Interviewer: The target is a VOC domain-containing protein: MTVELFAGVPVSDLPRALDWYGRLFGAEPSFLPNDVEAVWEVAEHRHVYVELKPEDAGHSMVTLFVDDLDERVAAITDRGLEPALRETYDNGVRKVTYRDPDGNEVGLGGGPVAA

The starting antibody Fv, numbered sequentially along each chain, is: VH: EVQLVESGAEVKKPGSSVKVSCKASGDTFKKGIVSWVRQAPGQGLEWMGGIITRLGKTNYAQKFQGRVTITADESTSTAYMELSSLRSEDTAVYYCARHPKYDPKRPLGGFYLDVWGQGTTVTVSS VL: QSALTQPASVSGSLGQSVTISCTGSSSDIGDLFFVSWYQQHPGKAPNLMIYDTDRASGVSNRFSGSKSGNTASLTISGLQAEDEADYYCSSYQRYNIIVFGGGTKLTVL

This is the structural model for those sequences.
């Protein structure tokens, strides 16, 4: 294995971000490498992490393309988060966007609803 | 340079509790992660748990879950470990140690314990 | 596996080299997580020697760390009498769990 992906999301309040991203991903962080970062392994070799960095908070966009979009969105709603936006593009691809308390965006993309 | 100074030796009866302190001396205790590690006579090192001081977030080894409580007081640069329901097999030297607060060359790297306290001997006997 | 395995003891003569192994699972030792090594003389607190493959400040270049697969190794060259001590490996695991190996007693003959 030669590449690990770590997508960084700057936040202004780490305890608040731990709660919000815990609800988004439905899990505790996979690990916390120090007192300013927390990491979720969202798939093998693919990680999303938050970093306490107030000067850059709110400016990131991360999108995960999944094959179980409806199930994930329902589970996230059960954990207390609502999408900021739902979209269907011309090619039928769907995207659900969540916005964290700092304004960072995390999208979940999926294929068209089956006919 | 940070030094960790632990509280003095303790003699306790079975069923009681002990609370060991760990204070940074000589400068401000840098925010980071403090671990507690014990060593029974003639035995190896055993990690008990740790605390991320900024967050108050603790993690404990499964063996000690329910008996150990780790806290930190940033105003006094002191961490504490309390072990309850003491048994004779809890007789050991208890060390505090810290992980460096932040290493920009290893932002997602692992943990290592670079500064250790001198150890606190806790003896549990009737 | 959540345990790190070290030999109980190793020995070597003055001036020789010895290697102490530390074997775990890929989640204990691997690209993302690394092993640290500690030396402990009798009656003293442990002292950090190696983190991953880097020497701690003030540690002699006779000490080196390496890793391959699920095994980390501490090599001590040019053995001296003061190297006689217990040596522990440690790794960080997921969910902020730290594990120590059982320790290796080094005897200098």
């Amino acid at each position: 294995m030669t590449v690990e992906l770590f997508a960084g999301v700057p936040v202004s309040d780490l305890p608040r971000a731990l709660d919000w991203y815990g609800r988004l991903f439905g899990a505790e962080p996979s690990f916390l490498p120090n007192d300013v970062e927390a990491v979720w392994e969202v798939a093998e070799h693919r990680h999303v992490y938050v970093e306490l960095k107030p000067e850059d908070a709110g400016h990131s966009m991360v999108t995960l393309f999944v094959d179980d979009l409806d199930e994930r969105v329902a589970a996230i709603t059960d954990r207390g988060l609502e999408p900021a936006l739902r979209e269907t593009y011309d090619n039928g691809v769907r995207k659900v966007t969540y916005r964290d308390p700092d304004g960072n965006e995390v999208g979940l993309g999926g294929g068209p609803v089956a006919a | 340079e940070v030094q960790l100074v632990e509280s003095g030796a303790e003699v306790k009866k079975p069923g009681s509790s002990v609370k060991v302190s760990c204070k940074a001396s000589g400068d401000t205790f840098k925010k980071g992660i403090v671990s507690w590690v014990r060593q029974a006579p003639g035995q190896g090192l055993e990690w008990m748990g740790g605390i991320i001081t900024r967050l108050g977030k603790t993690n404990y080894a499964q063996k000690f879950q329910g008996r150990v409580t780790i806290t930190a007081d940033e105003s006094t640069s002191t961490a504490y470990m309390e072990l309850s329901s003491l048994r004779s097999e809890d007789t050991a030297v208890y060390y505090c140690a810290r992980h460096p607060k932040y290493d920009p060359k290893r932002p997602l790297g692992g943990f290592y314990l670079d500064v250790w306290g001198q150890g606190t001997t806790v003896t549990v006997s009737s | 596996q959540s345990a790190l395995t070290q030999p109980a003891s190793v020995s070597g003569s003055l001036g020789q080299s010895v290697t102490i192994s530390c074997t775990g699972s890929s989640s204990d030792i691997g690209d993302l997580f690394f092993v640290s090594w500690y030396q402990q003389h009798p009656g003293k607190a442990p002292n950090l020697m190696i983190y991953d493959t880097d020497r701690a400040s003030g540690v002699s270049n006779r000490f080196s760390g390496s890793k391959s697969g699920n095994t980390a190794s501490l090599t001590i060259s040019g053995l001296q009498a003061e190297d006689e001590a217990d040596y522990y490996c440690s790794s960080y695991q997921r969910y902020n769990i730290i594990v120590f190996g059982g320790g290796t007693k080094l005897t200098v003959l």

Designer: Every structure and binding outcome here is computed, not measured.

Interviewer: Hypothetically, would heavy R54->N/F111->W make binding worse or better?

Designer: Neither, by prediction, so the parent stays. Heavy N54 gives up arginine's salt bridge to target D35 and its packing on target L52, while heavy W111 rests on target P33 as phenylalanine does. New hydrogen bonds from heavy Y102 and L108 to target E51 and E37 may compensate.

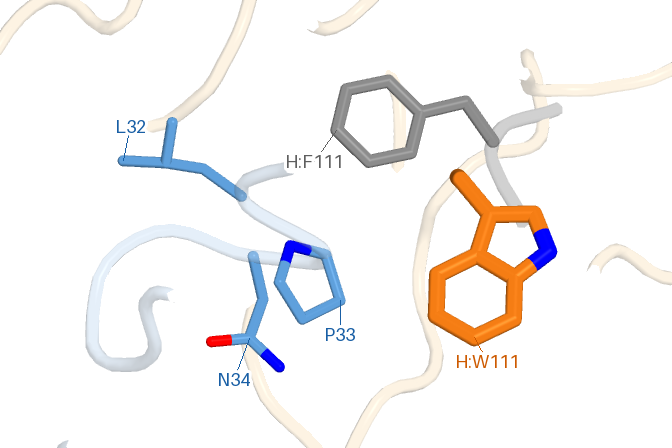
Heavy F111->W beside target L32, P33 and N34, with the old side chain gray, the new one orange and the target blue. Throughout, dashed lines are the polar contacts of just the one model drawn; the text follows the consensus of the predictions, so the two can differ.

Interviewer: What's the likely effect of light Y95->T/N96->V?

Designer: Probably a loss in predicted binding, so the parent stays. In the parent, light Y95 and N96 hydrogen-bond to the backbone of target S30 and L32. Valine's side chain cannot make such a bond, which may matter, but the mutant has no reliable pose to confirm it.

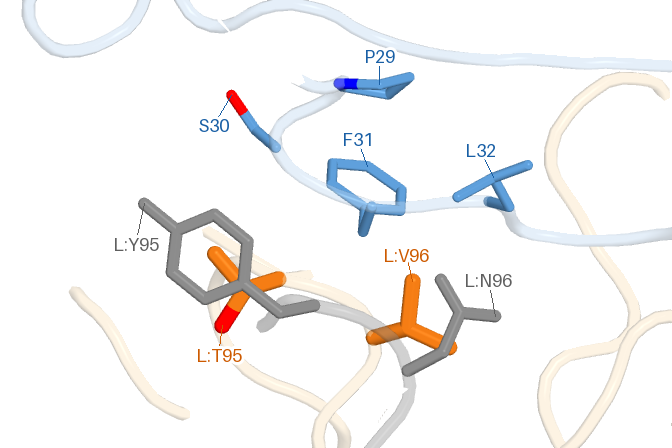
Light Y95->T/N96->V beside target P29, S30, F31 and L32.

Interviewer: Suppose someone swaps in heavy K57->F/Y102->R and light F33->W. Is that an upgrade?

Designer: No, a predicted downgrade, and it is dropped. Phenylalanine cannot keep heavy K57's salt bridge to target E28. The parent's light F33 lies against target F31, while heavy Y102 only grazes target N34 and V36. The mutant's placement is uncertain, and no single replacement can be blamed.

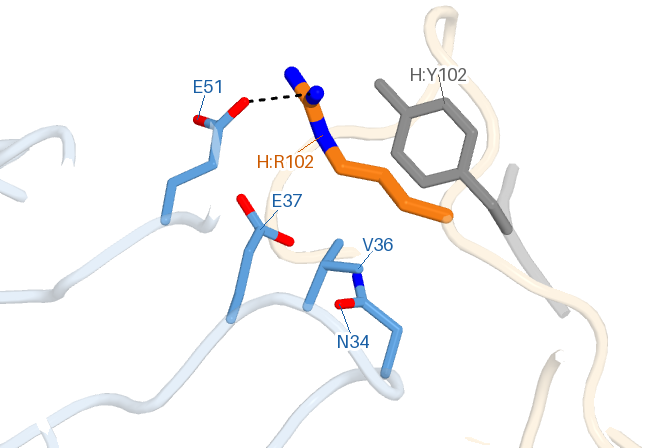
Heavy Y102->R beside target N34, V36, E37 and E51.

Interviewer: Does light F34->Y/Y92->L/R94->K weaken the interaction?

Designer: No, the modelled interaction tightens, and this becomes the parent. Light K94 keeps the salt bridge to target E41 and adds packing against target S30. Light L92 touches target F31 less than tyrosine does, and neither residue at light 34 makes steady contact, so the contacts explain little of the gain.

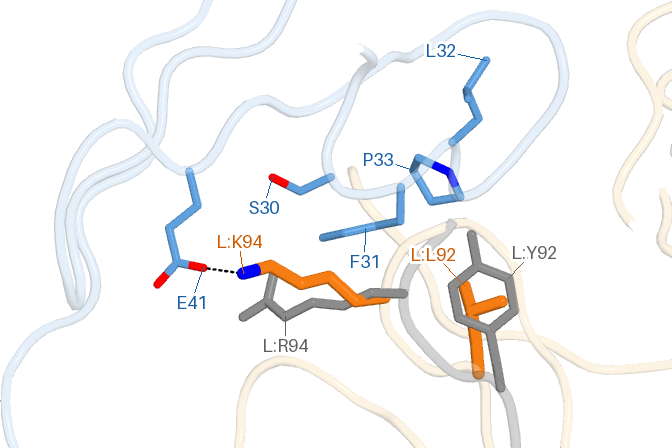
Light Y92->L/R94->K beside target S30, F31 and E41.

Interviewer: Describe the binding consequence of heavy I52->F with light N96->F.

Designer: Decline. The predicted loss is large, and the parent stays. Heavy I52 sits against target L32 and D35, and light N96 touches that same leucine and bonds to its backbone. Two rings may crowd this spot while removing the bond, though no dependable pose emerges.

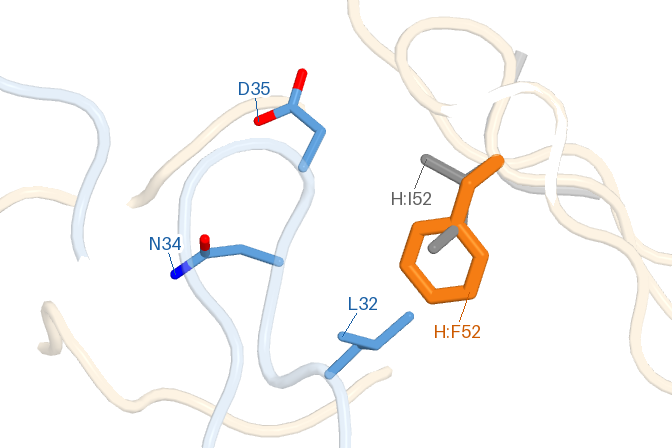
Heavy I52->F beside target L32, N34 and D35.

Interviewer: Would heavy G32->Y/H99->M with light N96->Y make binding worse or better?

Designer: Far worse in the prediction, so it is discarded. All three parent residues make hydrogen bonds: heavy G32 through its backbone to target D35, and heavy H99 and light N96 to the backbone of target P33 and L32. Disrupting these is a plausible cause, but the mutant cannot be placed with confidence.

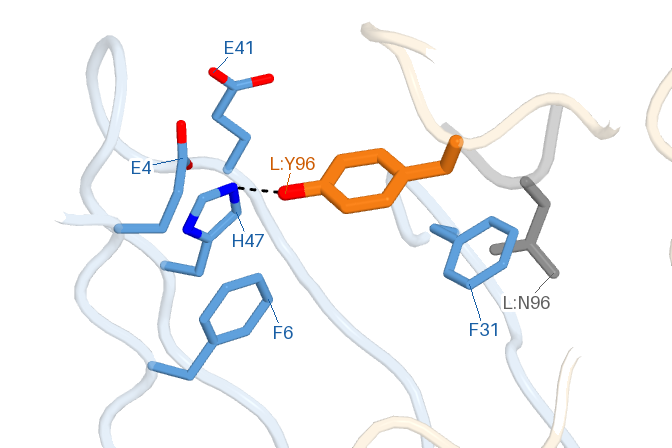
Light N96->Y, with the old binder laid onto the new pose, beside target E4, F6, F31, E41 and H47.

Interviewer: What's the likely effect of heavy G56->D/Y102->T?

Designer: A predicted gain, making this the parent. The contacts don't explain it. Heavy Y102 lies against target N34, V36 and E37 and hydrogen-bonds to target E51, whereas threonine merely brushes V36. Heavy 56 has no stable contact either way.

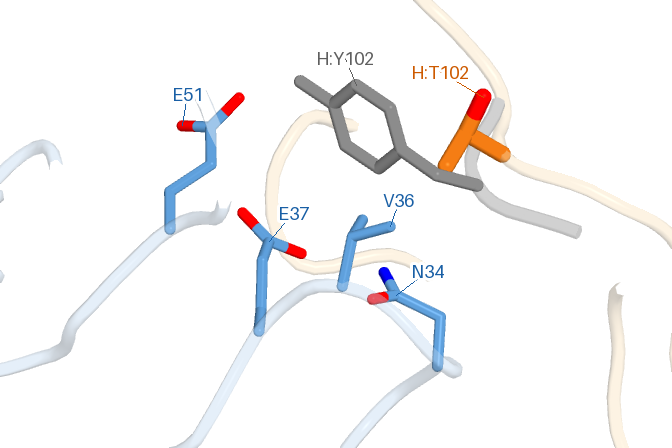
Heavy Y102->T beside target N34, V36, E37 and E51.

Interviewer: Suppose someone swaps in heavy T102->Y and light D54->T. Is that an upgrade?

Designer: No, more of a wash as computed, so the parent stays. Tyrosine regains packing on target V36 and the bond to target E51, while light 54 makes no steady contact before or after. Extra contacts need not improve a prediction.

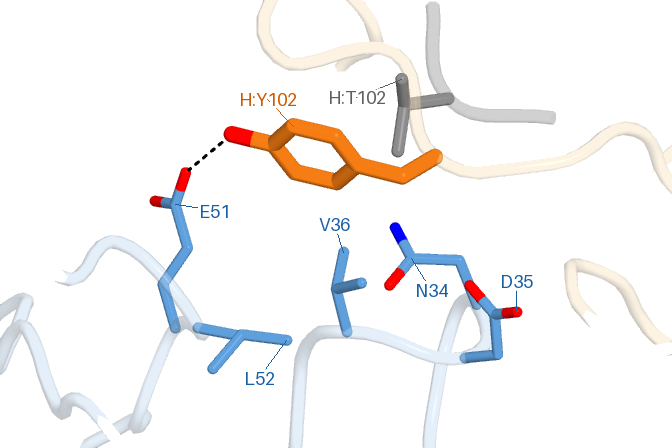
Heavy T102->Y beside target N34, V36 and E51.

Interviewer: Does light K94->L/N96->W weaken the interaction?

Designer: Yes, it is predicted to weaken greatly, and neither replacement is kept. The parent's light K94 leans on target S30, and light N96 bonds to target L32's backbone. The new pose is unreliable, but every mutant replacing N96 so far shares that problem. This suggests its small polar side chain matters, although it never changes alone.

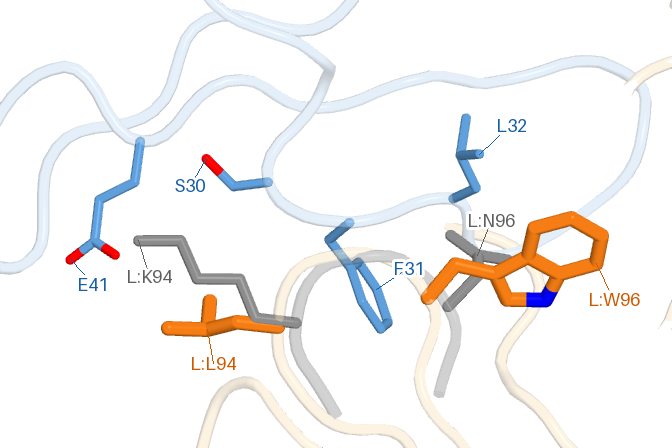
Light K94->L/N96->W beside target S30, F31, L32 and E41.

Interviewer: What is the consequence of heavy T102->Y with light V35->L/Y95->H?

Designer: Improvement, as predicted, and this becomes the parent. Where threonine only brushes target V36, heavy Y102 covers target N34, V36 and E37 and bonds to E51. The backbones of heavy L108 and G109 gain bonds to target E37 and N34. Light H95 keeps the backbone bond to target S30, and light 35 still has no steady contact. Since the previous return to tyrosine brings no net gain, the light replacements may contribute.

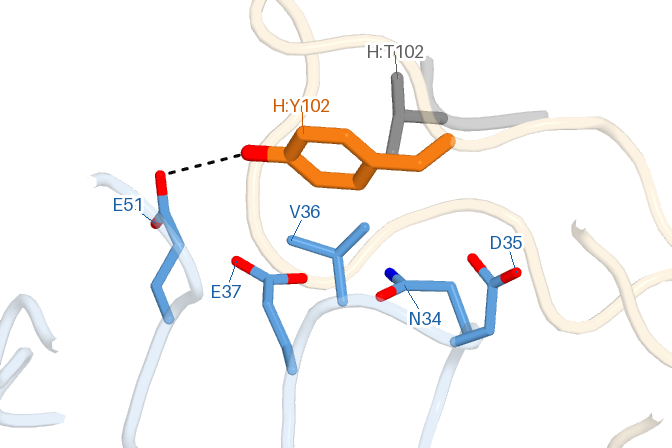
Heavy T102->Y beside target N34, V36, E37 and E51.

Interviewer: Hypothetically, would heavy G32->K/I33->N/L108->V make binding worse or better?

Designer: Much worse, as modelled, so the parent stays. Heavy 32 and 108 lose their backbone bonds to target D35 and E37, and light F33 and Y34 lose packing on target F6 and P33. Heavy N33 adds a bond to target P33's backbone, V108 touches more target residues, and heavy G109 switches its bond from target N34 to E37, apparently without making up the loss.

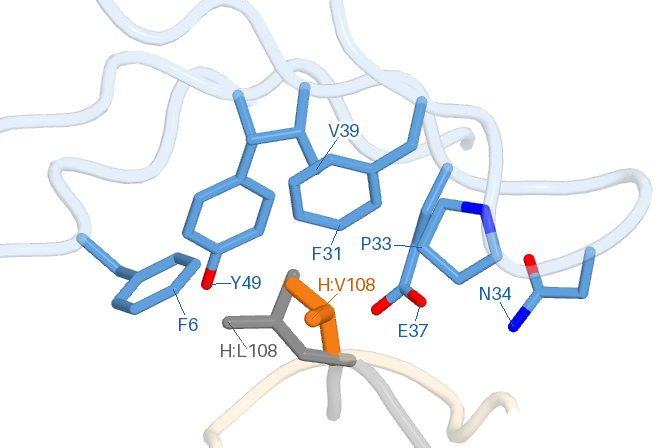
Heavy L108->V beside target F6, P33, E37 and Y49.

Interviewer: What's the likely effect of light Y34->F/L92->Y?

Designer: A large predicted loss, so these reversions are dropped. In this parent, light Y34 lies against target F31 and P33, whereas phenylalanine only skims target F6. Light 92 meets target F31 either way. Although heavy F111 and light K94 gain packing, heavy G32 loses its bond to target D35, and heavy R54 and L55 lose some packing. The parent's pair may help seat both chains.

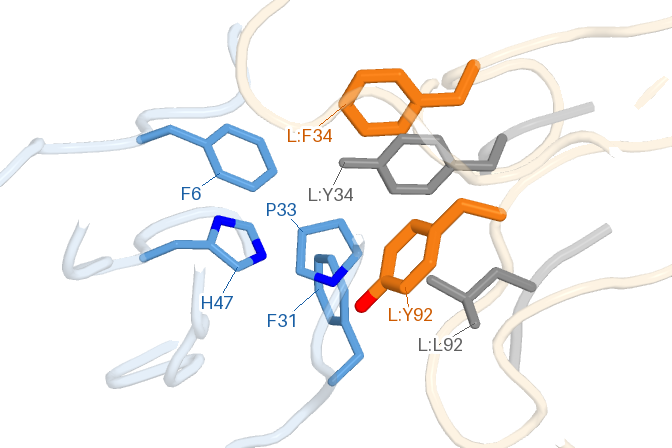
Light Y34->F/L92->Y beside target F6, F31, P33 and H47.

Interviewer: Suppose someone swaps in heavy T53->I/D114->A. Is that an upgrade?

Designer: Yes, a predicted upgrade, and it becomes the parent. Neither position touches the target steadily before or after. An effect on loop shape is possible, but the contacts offer no explanation.

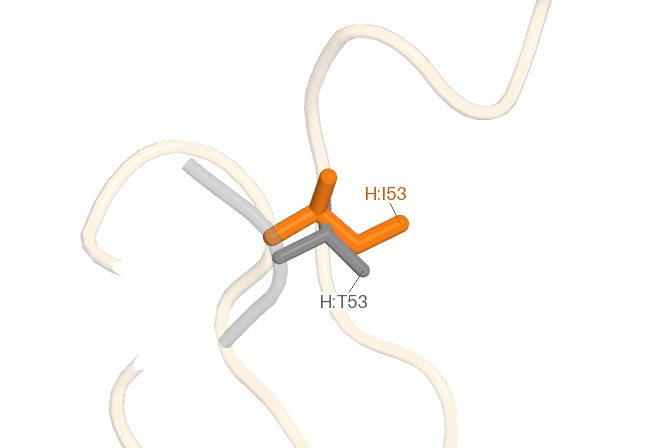
Heavy T53->I, with no target residue close enough to be drawn.

Interviewer: Does heavy P107->N/L108->F with light F33->L weaken the interaction?

Designer: Yes, sharply in the prediction, so the parent stays. Heavy N107 hydrogen-bonds to target Y49, which proline only grazes, and heavy F108 keeps leucine's contacts. However, light L33 holds target F31 without reaching F6, and heavy Y102 loses packing on target E37. Those losses, or added bulk at heavy 108, may outweigh the new bond.

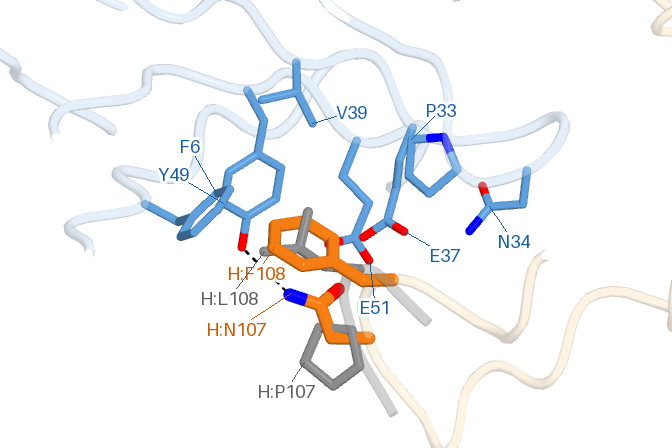
Heavy P107->N/L108->F beside target F6, E37 and Y49.

Interviewer: Which design is best overall?

Designer: The current parent, predicted to bind far better than the start. It carries heavy T53->I/G56->D/D114->A and light F34->Y/V35->L/Y92->L/R94->K/Y95->H: VH: EVQLVESGAEVKKPGSSVKVSCKASGDTFKKGIVSWVRQAPGQGLEWMGGIIIRLDKTNYAQKFQGRVTITADESTSTAYMELSSLRSEDTAVYYCARHPKYDPKRPLGGFYLAVWGQGTTVTVSS VL: QSALTQPASVSGSLGQSVTISCTGSSSDIGDLFYLSWYQQHPGKAPNLMIYDTDRASGVSNRFSGSKSGNTASLTISGLQAEDEADYYCSSLQKHNIIVFGGGTKLTVL

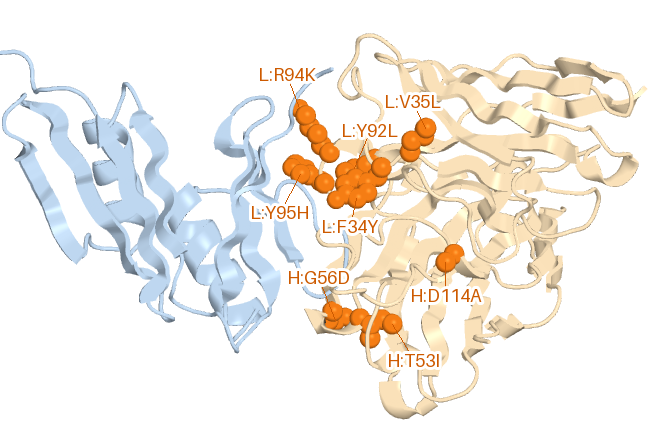
The final complex, with the target pale blue, the binder pale orange and side chains differing from the start as orange spheres.

Interviewer: What does this target want from a binder?

Designer: The predictions favor hydrophobic packing around target F6, F31 and P33, supplied by aromatic light F33, light Y34 and heavy F111, and by leucines at light 92 and heavy 108. Aliphatic heavy I33, I52 and L55 extend the packing, and heavy Y102 covers target N34, V36 and E37, though one improved mutant has threonine there.

They also favor hydrogen bonds along target S30 to E37, from the small amide of light N96 and the backbones of light H95 and heavy G32, L108 and G109. Positive heavy K57 and R54 pair with target E28 and D35, although one mutant loses R54 at no net cost.

The predictions disfavor mutants with hydrophobic or aromatic residues at light 96, added bulk at heavy 32 or 52, replacements at heavy 108 or light 33, or light 34 and 92 reverted together. Because the replacements come in groups, each single-position preference remains an inference.